# Mutating a nanobody against a MerR family regulator

The target was a MerR family transcriptional regulator from Solirubrobacter.

Target sequence: MRIGELARAAGTTPRTVRYYEEIGLLPGSDERAAGSHREYGSDDVARVRELLRLKQMLGLTLDELKVVMHGEDERARRRREYHETSDPAERHRLLEAAQAHTDSLLAIVGRRKDELETFEAELNERRQRLAHLLRERVV

Starting nanobody, numbered sequentially: QVQLQESGGGLVQAGGSLRLSCAASGSAVEDHVVTWYRQAPGKQREWVATMLPVGLTMYASSVEGRFTLSRDNAKNTVYLQMNSLKPEDTAVYYCNLRKDGVDYWGQGTQVTVSS

Co-folded model of the target and the binder:
Amino acid sequence: MRIGELARAAGTTPRTVRYYEEIGLLPGSDERAAGSHREYGSDDVARVRELLRLKQMLGLTLDELKVVMHGEDERARRRREYHETSDPAERHRLLEAAQAHTDSLLAIVGRRKDELETFEAELNERRQRLAHLLRERVV
Amino acid sequence: QVQLQESGGGLVQAGGSLRLSCAASGSAVEDHVVTWYRQAPGKQREWVATMLPVGLTMYASSVEGRFTLSRDNAKNTVYLQMNSLKPEDTAVYYCNLRKDGVDYWGQGTQVTVSS
Repeated sequence: MRIGELARAAGTTPRTVRYYEEIGLLPGSDERAAGSHREYGSDDVARVRELLRLKQMLGLTLDELKVVMHGEDERARRRREYHETSDPAERHRLLEAAQAHTDSLLAIVGRRKDELETFEAELNERRQRLAHLLRERVV
Repeated sequence: QVQLQESGGGLVQAGGSLRLSCAASGSAVEDHVVTWYRQAPGKQREWVATMLPVGLTMYASSVEGRFTLSRDNAKNTVYLQMNSLKPEDTAVYYCNLRKDGVDYWGQGTQVTVSS
């Protein structure tokens, strides 16, 4: 499929897809000849959908999105290697790398949670102030 | 095993600057997620800034543009540069290092910003 079909299938625009491709978030993006039209598959649709979902859900900057997606690609590779080796030292190394990546994702999730908790506290203070004002006006 | 020593706090006038340090022993800071938190009296602990092992930094919106994280791997130390300080930045600042699901905390350093 062409970029317009990819964008529609992923629920975004061709500009957004080209931008993700330009900054290296789509696999094989550096293989095209200049000025040629790229053809995309179902794997490209799934990739763009995942990029959009994570960026929105976690409130990611583009730099954060790059770190998350690189780590997810590495996690998939390490998972395959883990199932293909029986060397105990190699299995331990792969688990340590997986744990380090998980800690980085938890830090990113933690940032988002802390921002939401701060806003919730502001709303609770606002609600308490409004309740106080309403009681004073009745009395 | 891992021990943290925060330093660099103190009293400063509004608009001033401080640099906090978090010196570690027993493990390399570059292998950890590094987080600064702060807690003012009577308030919940607030996230300030985080640095991932790969060097990506993230900041709370209340401090973005004013605070900068950095690290010196040779000194095994993380720094929080705090510029354009405001009275609302007054708090005890805590350094946290996290690796392999284990958290290490410092004792905290007091920052007081007078108006």

Every structure, gain and loss described here was a computational estimate, not a measurement.

## Variant 1: Leu52 to Gly, Val54 to Ile, Asp100 to Ser

In the binder's CDR2, Leu52 lay against target Ser104 and Ile108, and Val54 against target Val67. In CDR3, Asp100 touched target Gln99 and made a backbone hydrogen bond to target Asp103, despite their like charges.

These mutations were expected to weaken binding. No reliable binding pose emerged, perhaps because glycine removed the leucine's hydrophobic contact.

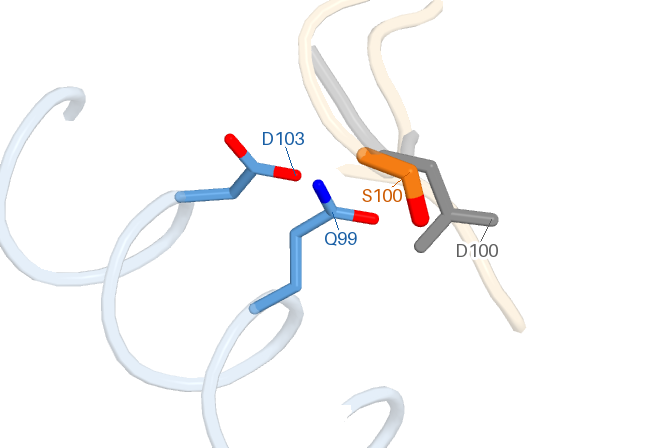
Asp100 to Ser overlaid on the baseline pose, with the old side chain gray, the new one orange, and target Gln99 and Asp103 blue. Here and below, any dashes link polar atoms that lie close in one sampled model; a bond that most other predictions lack is treated as absent in the text.

## Variant 2: Leu52 to Ile, Val54 to Ala, Leu56 to Gly

Binder Leu56 rested on target Asp63, Glu64 and Val67, extending the patch covered by Leu52 and Val54.

The takeaway was that predicted binding deteriorated. The nanobody's placement became uncertain, and shrinking two side chains probably left target Val67 poorly covered.

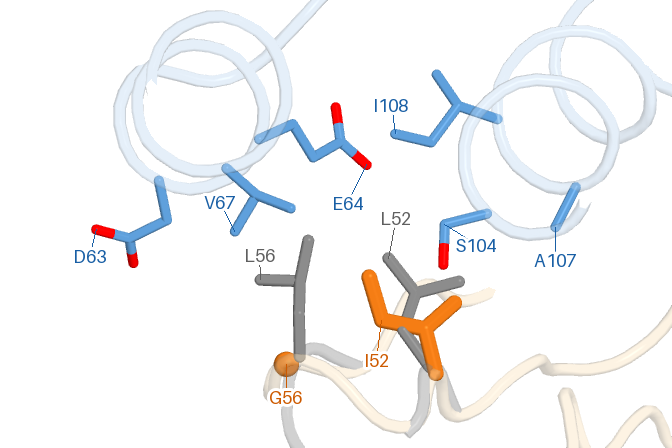
Leu52 to Ile and Leu56 to Gly overlaid on the baseline pose, near target Glu64, Val67, Ser104 and Ile108.

## Variant 3: Thr57 to Pro, Lys99 to Arg, Asp100 to Ala

Binder Thr57 had no stable contact, Lys99 grazed target Asp103, and Asp100 held its negative charge near that same aspartate.

The change seemed to hurt modelled binding, leaving the starting nanobody as the baseline. No dependable contacts explained this, though proline may have distorted CDR2.

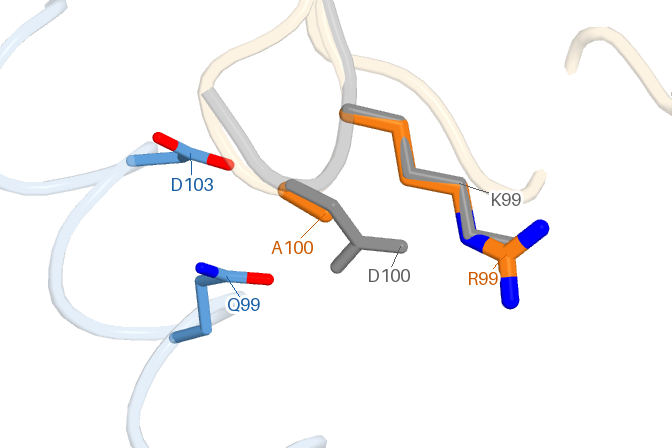
Asp100 to Ala and Lys99 to Arg overlaid on the baseline pose, near target Gln99 and Asp103.

## Variant 4: Asp31 to Val, Lys99 to Arg, Asp100 to Gly

Binder Asp31, in CDR1, had no lasting contact, while Lys99 and Asp100 sat beside target Asp103.

Built from the baseline, this variant was predicted to be much the stronger binder, and all three mutations were carried forward. Arg99 formed a salt bridge with target Glu96 and a hydrogen bond to target Gln99. Gly100 kept the backbone bond to target Asp103 without the repelling charge, and Val31 made no consistent contact.

Glycine's flexibility may have helped the arginine reach its partners. Arg99 had not sufficed alongside Pro57 and Ala100, so the credit belonged to the combination.

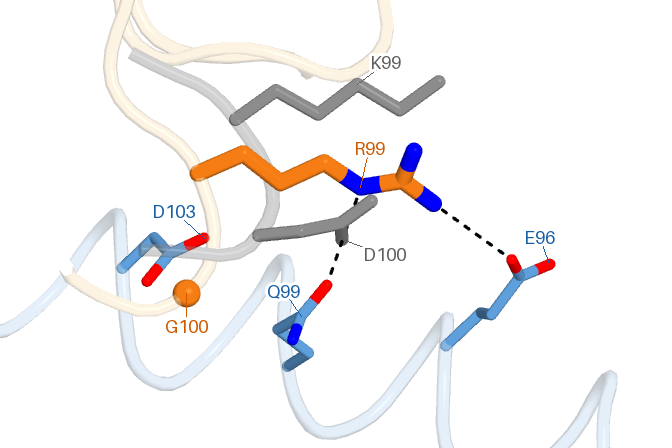
Asp100 to Gly and Lys99 to Arg, with target Glu96, Gln99 and Asp103.

## Variant 5: Leu56 to Val, Arg99 to His, Gly101 to Ala

In the new baseline, Leu56 touched target Glu64 and Val67, Arg99 engaged target Glu96 and Gln99, and Gly101 brushed target Asp103.

With these mutations made, predicted binding went down sharply, and no trustworthy pose remained. Histidine, shorter and mostly neutral, probably could not replace the arginine's salt bridge.

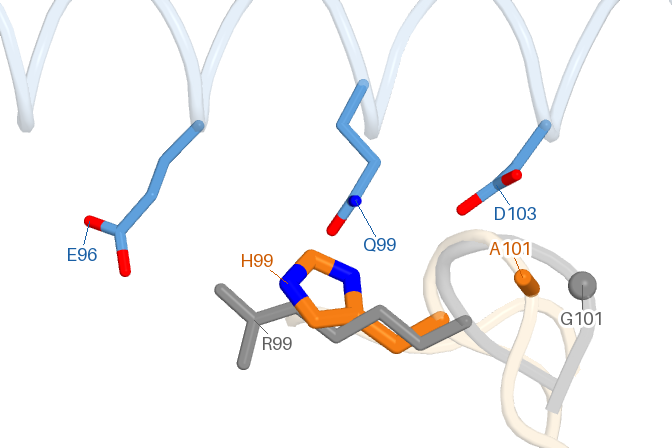
Arg99 to His and Gly101 to Ala, with target Glu96, Gln99 and Asp103.

## Variant 6: Val33 to Pro, Leu56 to Lys, Arg99 to Lys

Binder Val33, in CDR1, sat against target Asp103 and Ala107. Leu56 covered target Val67, and Arg99 paired with target Glu96.

In the prediction, this looked like a far worse binder than the baseline, with no clear placement. Proline may have strained CDR1, and Lys99 kept the charge but lacked arginine's spread of hydrogen bond donors.

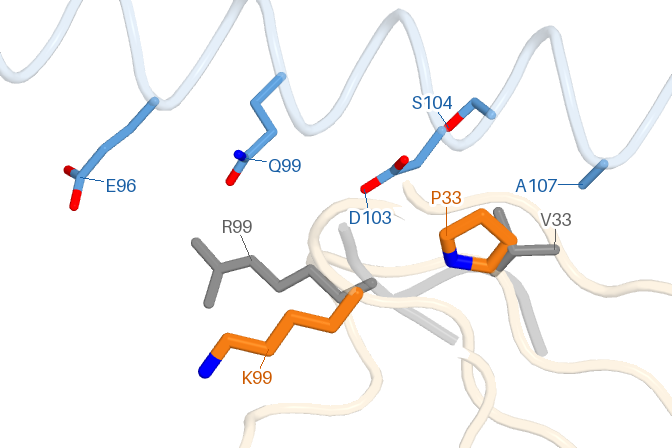
Val33 to Pro and Arg99 to Lys, with target Glu96, Gln99, Asp103 and Ala107.

## Variant 7: Pro53 to Gln, Met58 to Gln, Gly100 to Lys

Binder Pro53 skimmed target Ala100 and Ser104, while Met58 lay among target Glu64, Ile108 and Arg111. Gly100 bonded through its backbone to target Asp103.

These mutations were expected to weaken binding greatly. The pose was unresolved, possibly because CDR2 lost both proline's rigidity and methionine's nonpolar surface.

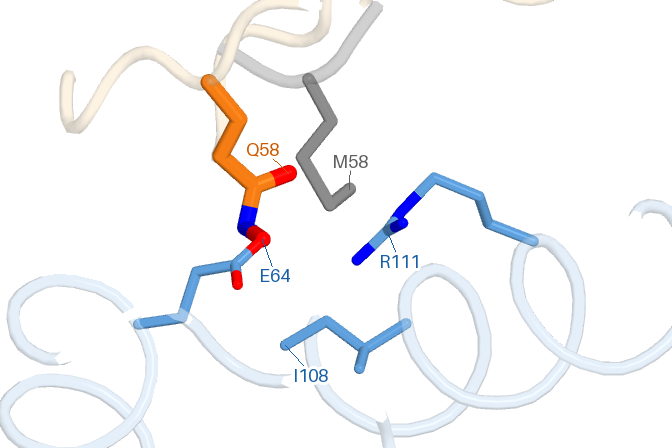
Met58 to Gln, with target Glu64, Ile108 and Arg111.

## Variant 8: Val33 to Thr, Leu56 to Ile, Gly100 to Arg

Binder Val33 and Gly100 both contacted target Asp103, and Leu56 met target Glu64 and Val67.

The upshot was a steep fall in computed binding, without a credible pose. Arginine near an aspartate offered no rescue, perhaps because the loop needed glycine's backbone freedom, though the other two mutations could also have been responsible.

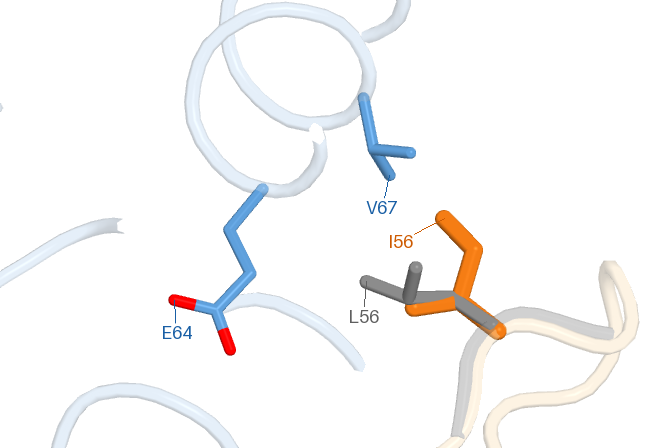
Leu56 to Ile overlaid on the baseline pose, near target Glu64 and Val67.

## Variant 9: Val33 to Thr, Leu56 to Phe, Arg99 to His

Binder Val33 and Leu56 gave nonpolar cover to target Ala107 and Val67, respectively, while Arg99 countered the charge of target Glu96.

The change seemed to hurt predicted binding badly, and no contacts could be assigned. As in variant 5, histidine probably cost the salt bridge.

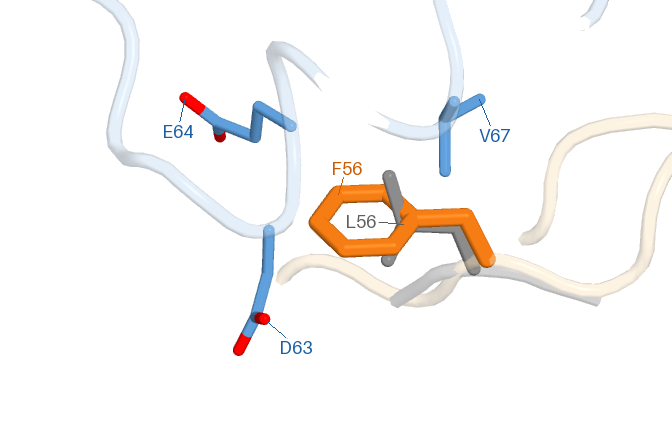
Leu56 to Phe, with target Asp63, Glu64 and Val67.

## Variant 10: Leu52 to Phe, Leu56 to Tyr, Gly101 to Pro

The two binder leucines spanned target Ser104, Ile108, Glu64 and Val67. Gly101 lightly touched target Asp103.

This variant of the baseline was modelled as by far the weaker binder and found no convincing pose. The aromatic rings may have crowded the target helices, or proline may have bent CDR3.

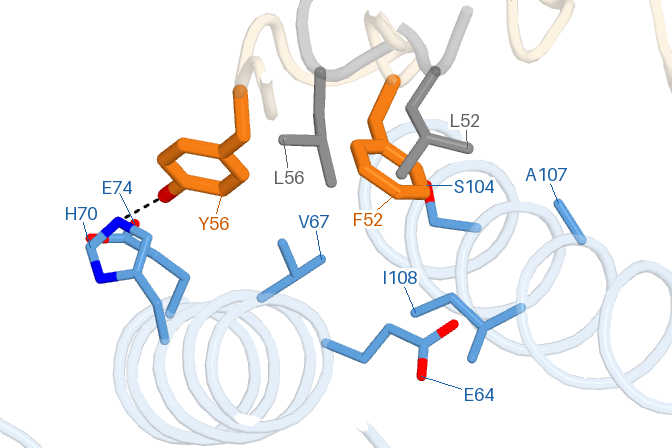
Leu52 to Phe and Leu56 to Tyr, with target Glu64, Val67, Ser104 and Ile108.

## Variant 11: Leu52 to Asn, Gly100 to Met, Gly101 to Pro

Binder Leu52 leaned on target Ser104 and Ile108, and both glycines lay by target Asp103.

Once these mutations were made, expected binding dropped steeply and the placement became unreliable. Polar asparagine likely suited target Ile108 poorly, and replacing both glycines would have restricted CDR3.

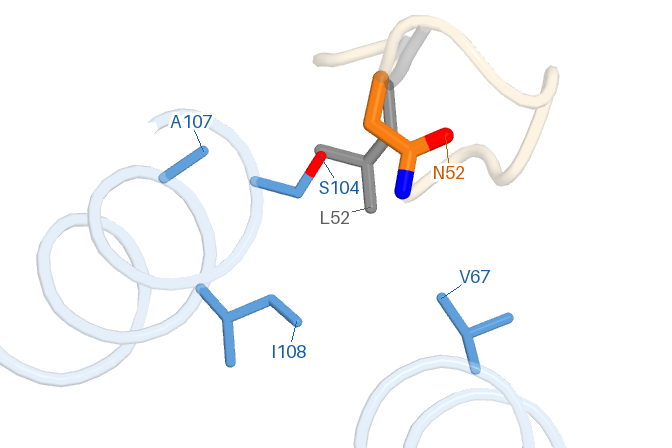
Leu52 to Asn overlaid on the baseline pose, near target Val67, Ser104, Ala107 and Ile108.

## Variant 12: Leu56 to Ile, Arg98 to Lys, Gly100 to His

Binder Arg98, originally salt-bridged to target Asp103, only grazed it in this baseline. Gly100 bonded to that aspartate, and Leu56 met target Glu64 and Val67.

The variant looked like a much worse binder in the prediction, with no settled pose. Two mutations were conservative, making the lost glycine a plausible but unproven cause.

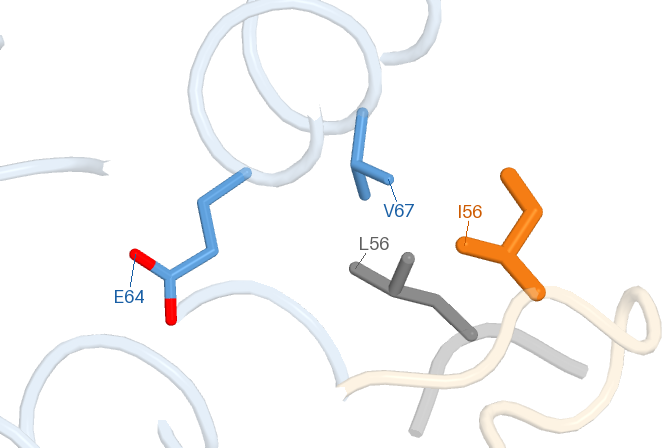
Leu56 to Ile, with target Glu64 and Val67.

## Variant 13: Thr50 to Ile, Leu52 to Phe, Leu56 to Phe

Binder Thr50, in CDR2, had no persistent contact, whereas Leu52 and Leu56 covered target Ile108 and Val67, respectively.

These mutations were expected to weaken binding severely, and the complex was poorly defined. All three new residues were hydrophobic, which suggested that shape mattered too.

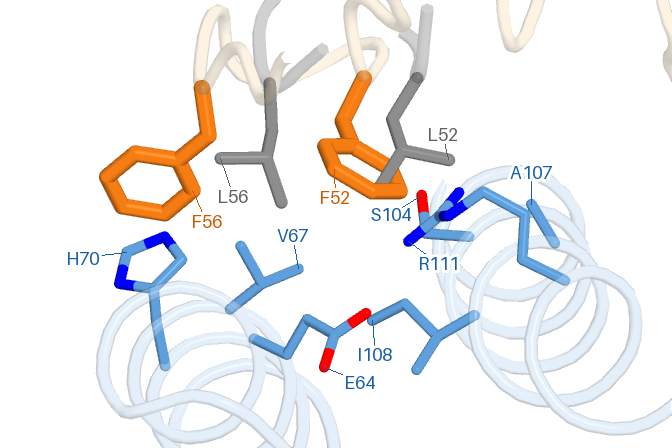
Leu52 to Phe and Leu56 to Phe, with target Glu64, Val67, Ser104 and Ile108.

## Variant 14: Leu52 to Val, Arg98 to Lys, Gly100 to Arg

Binder Leu52 reached target Ser104 and Ile108, while Arg98 and Gly100 bordered target Asp103.

The takeaway was a large loss of predicted binding, with no reliable pose to inspect. Valine may have been too short, and Arg100 may have disturbed the loop.

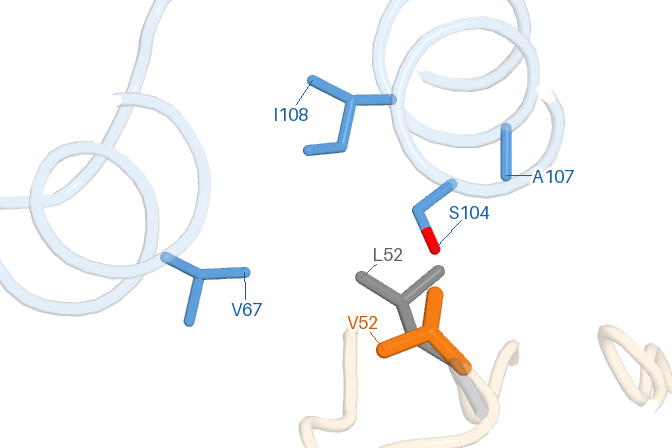
Leu52 to Val overlaid on the baseline pose, near target Val67, Ser104, Ala107 and Ile108.

## Variant 15: Val29 to Leu, Val34 to Thr, Thr50 to Leu

Binder Val29 and Val34 in CDR1, like Thr50 in CDR2, had no regular contact with the target.

The change seemed to help predicted binding greatly, and the variant became the baseline. Leu50 settled against target Ala107 and Arg111, and framework Trp47 regained a contact with target Asp114. Leucine probably filled space beside the alanine and the arginine's aliphatic stem. Leu29 and Thr34 formed no stable contacts, but indirect contributions could not be excluded.

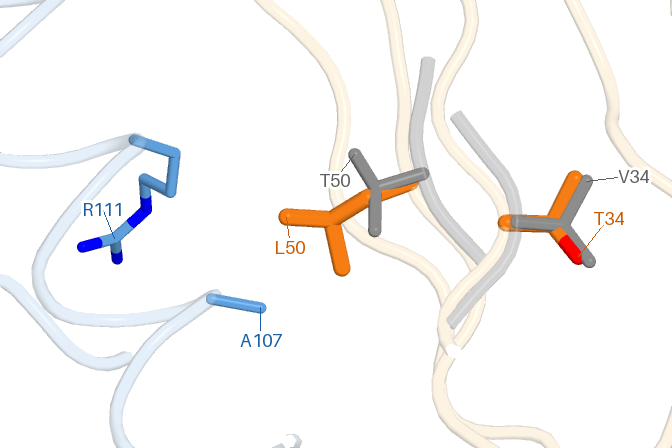
Thr50 to Leu and Val34 to Thr, with target Ala107 and Arg111.

## What the predictions favored

Variant 15 was the best design, far ahead of the start in predicted binding, with a moderately confident interface. It carried Val29 to Leu, Asp31 to Val, Val34 to Thr, Thr50 to Leu, Lys99 to Arg and Asp100 to Gly.

Final sequence: QVQLQESGGGLVQAGGSLRLSCAASGSALEVHVTTWYRQAPGKQREWVALMLPVGLTMYASSVEGRFTLSRDNAKNTVYLQMNSLKPEDTAVYYCNLRRGGVDYWGQGTQVTVSS

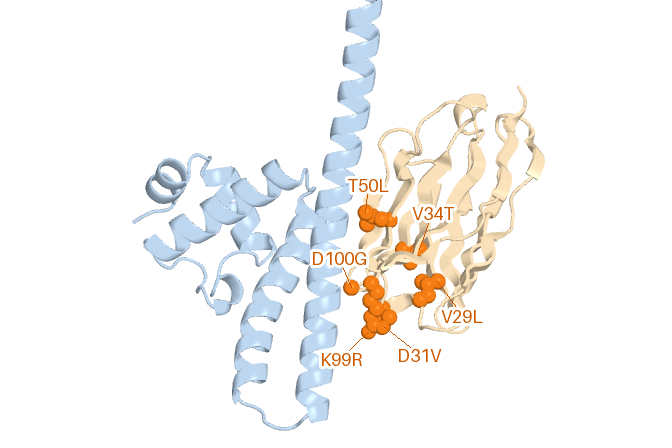
The final complex, with the target pale blue, the binder pale orange and the mutated side chains as orange spheres.

The predictions favored moderately sized nonpolar side chains against the target helices. Binder Val33 and Leu50 met target Ala107, Leu52 met target Ile108, Leu56 met target Val67, and Met58 lay against target Glu64 and Arg111. Framework Trp47 covered target Arg111 and Asp114. Facing the target's acidic Glu96 and Asp103, the preferred CDR3 combined Arg99, for a salt bridge, with an uncharged, flexible Gly100.

Disfavored variants put aromatic, polar or smaller residues at binder positions 52 and 56, introduced prolines into the CDRs, or replaced Arg99 or Gly100. Because mutations always came in threes, these preferences were inferences from combinations.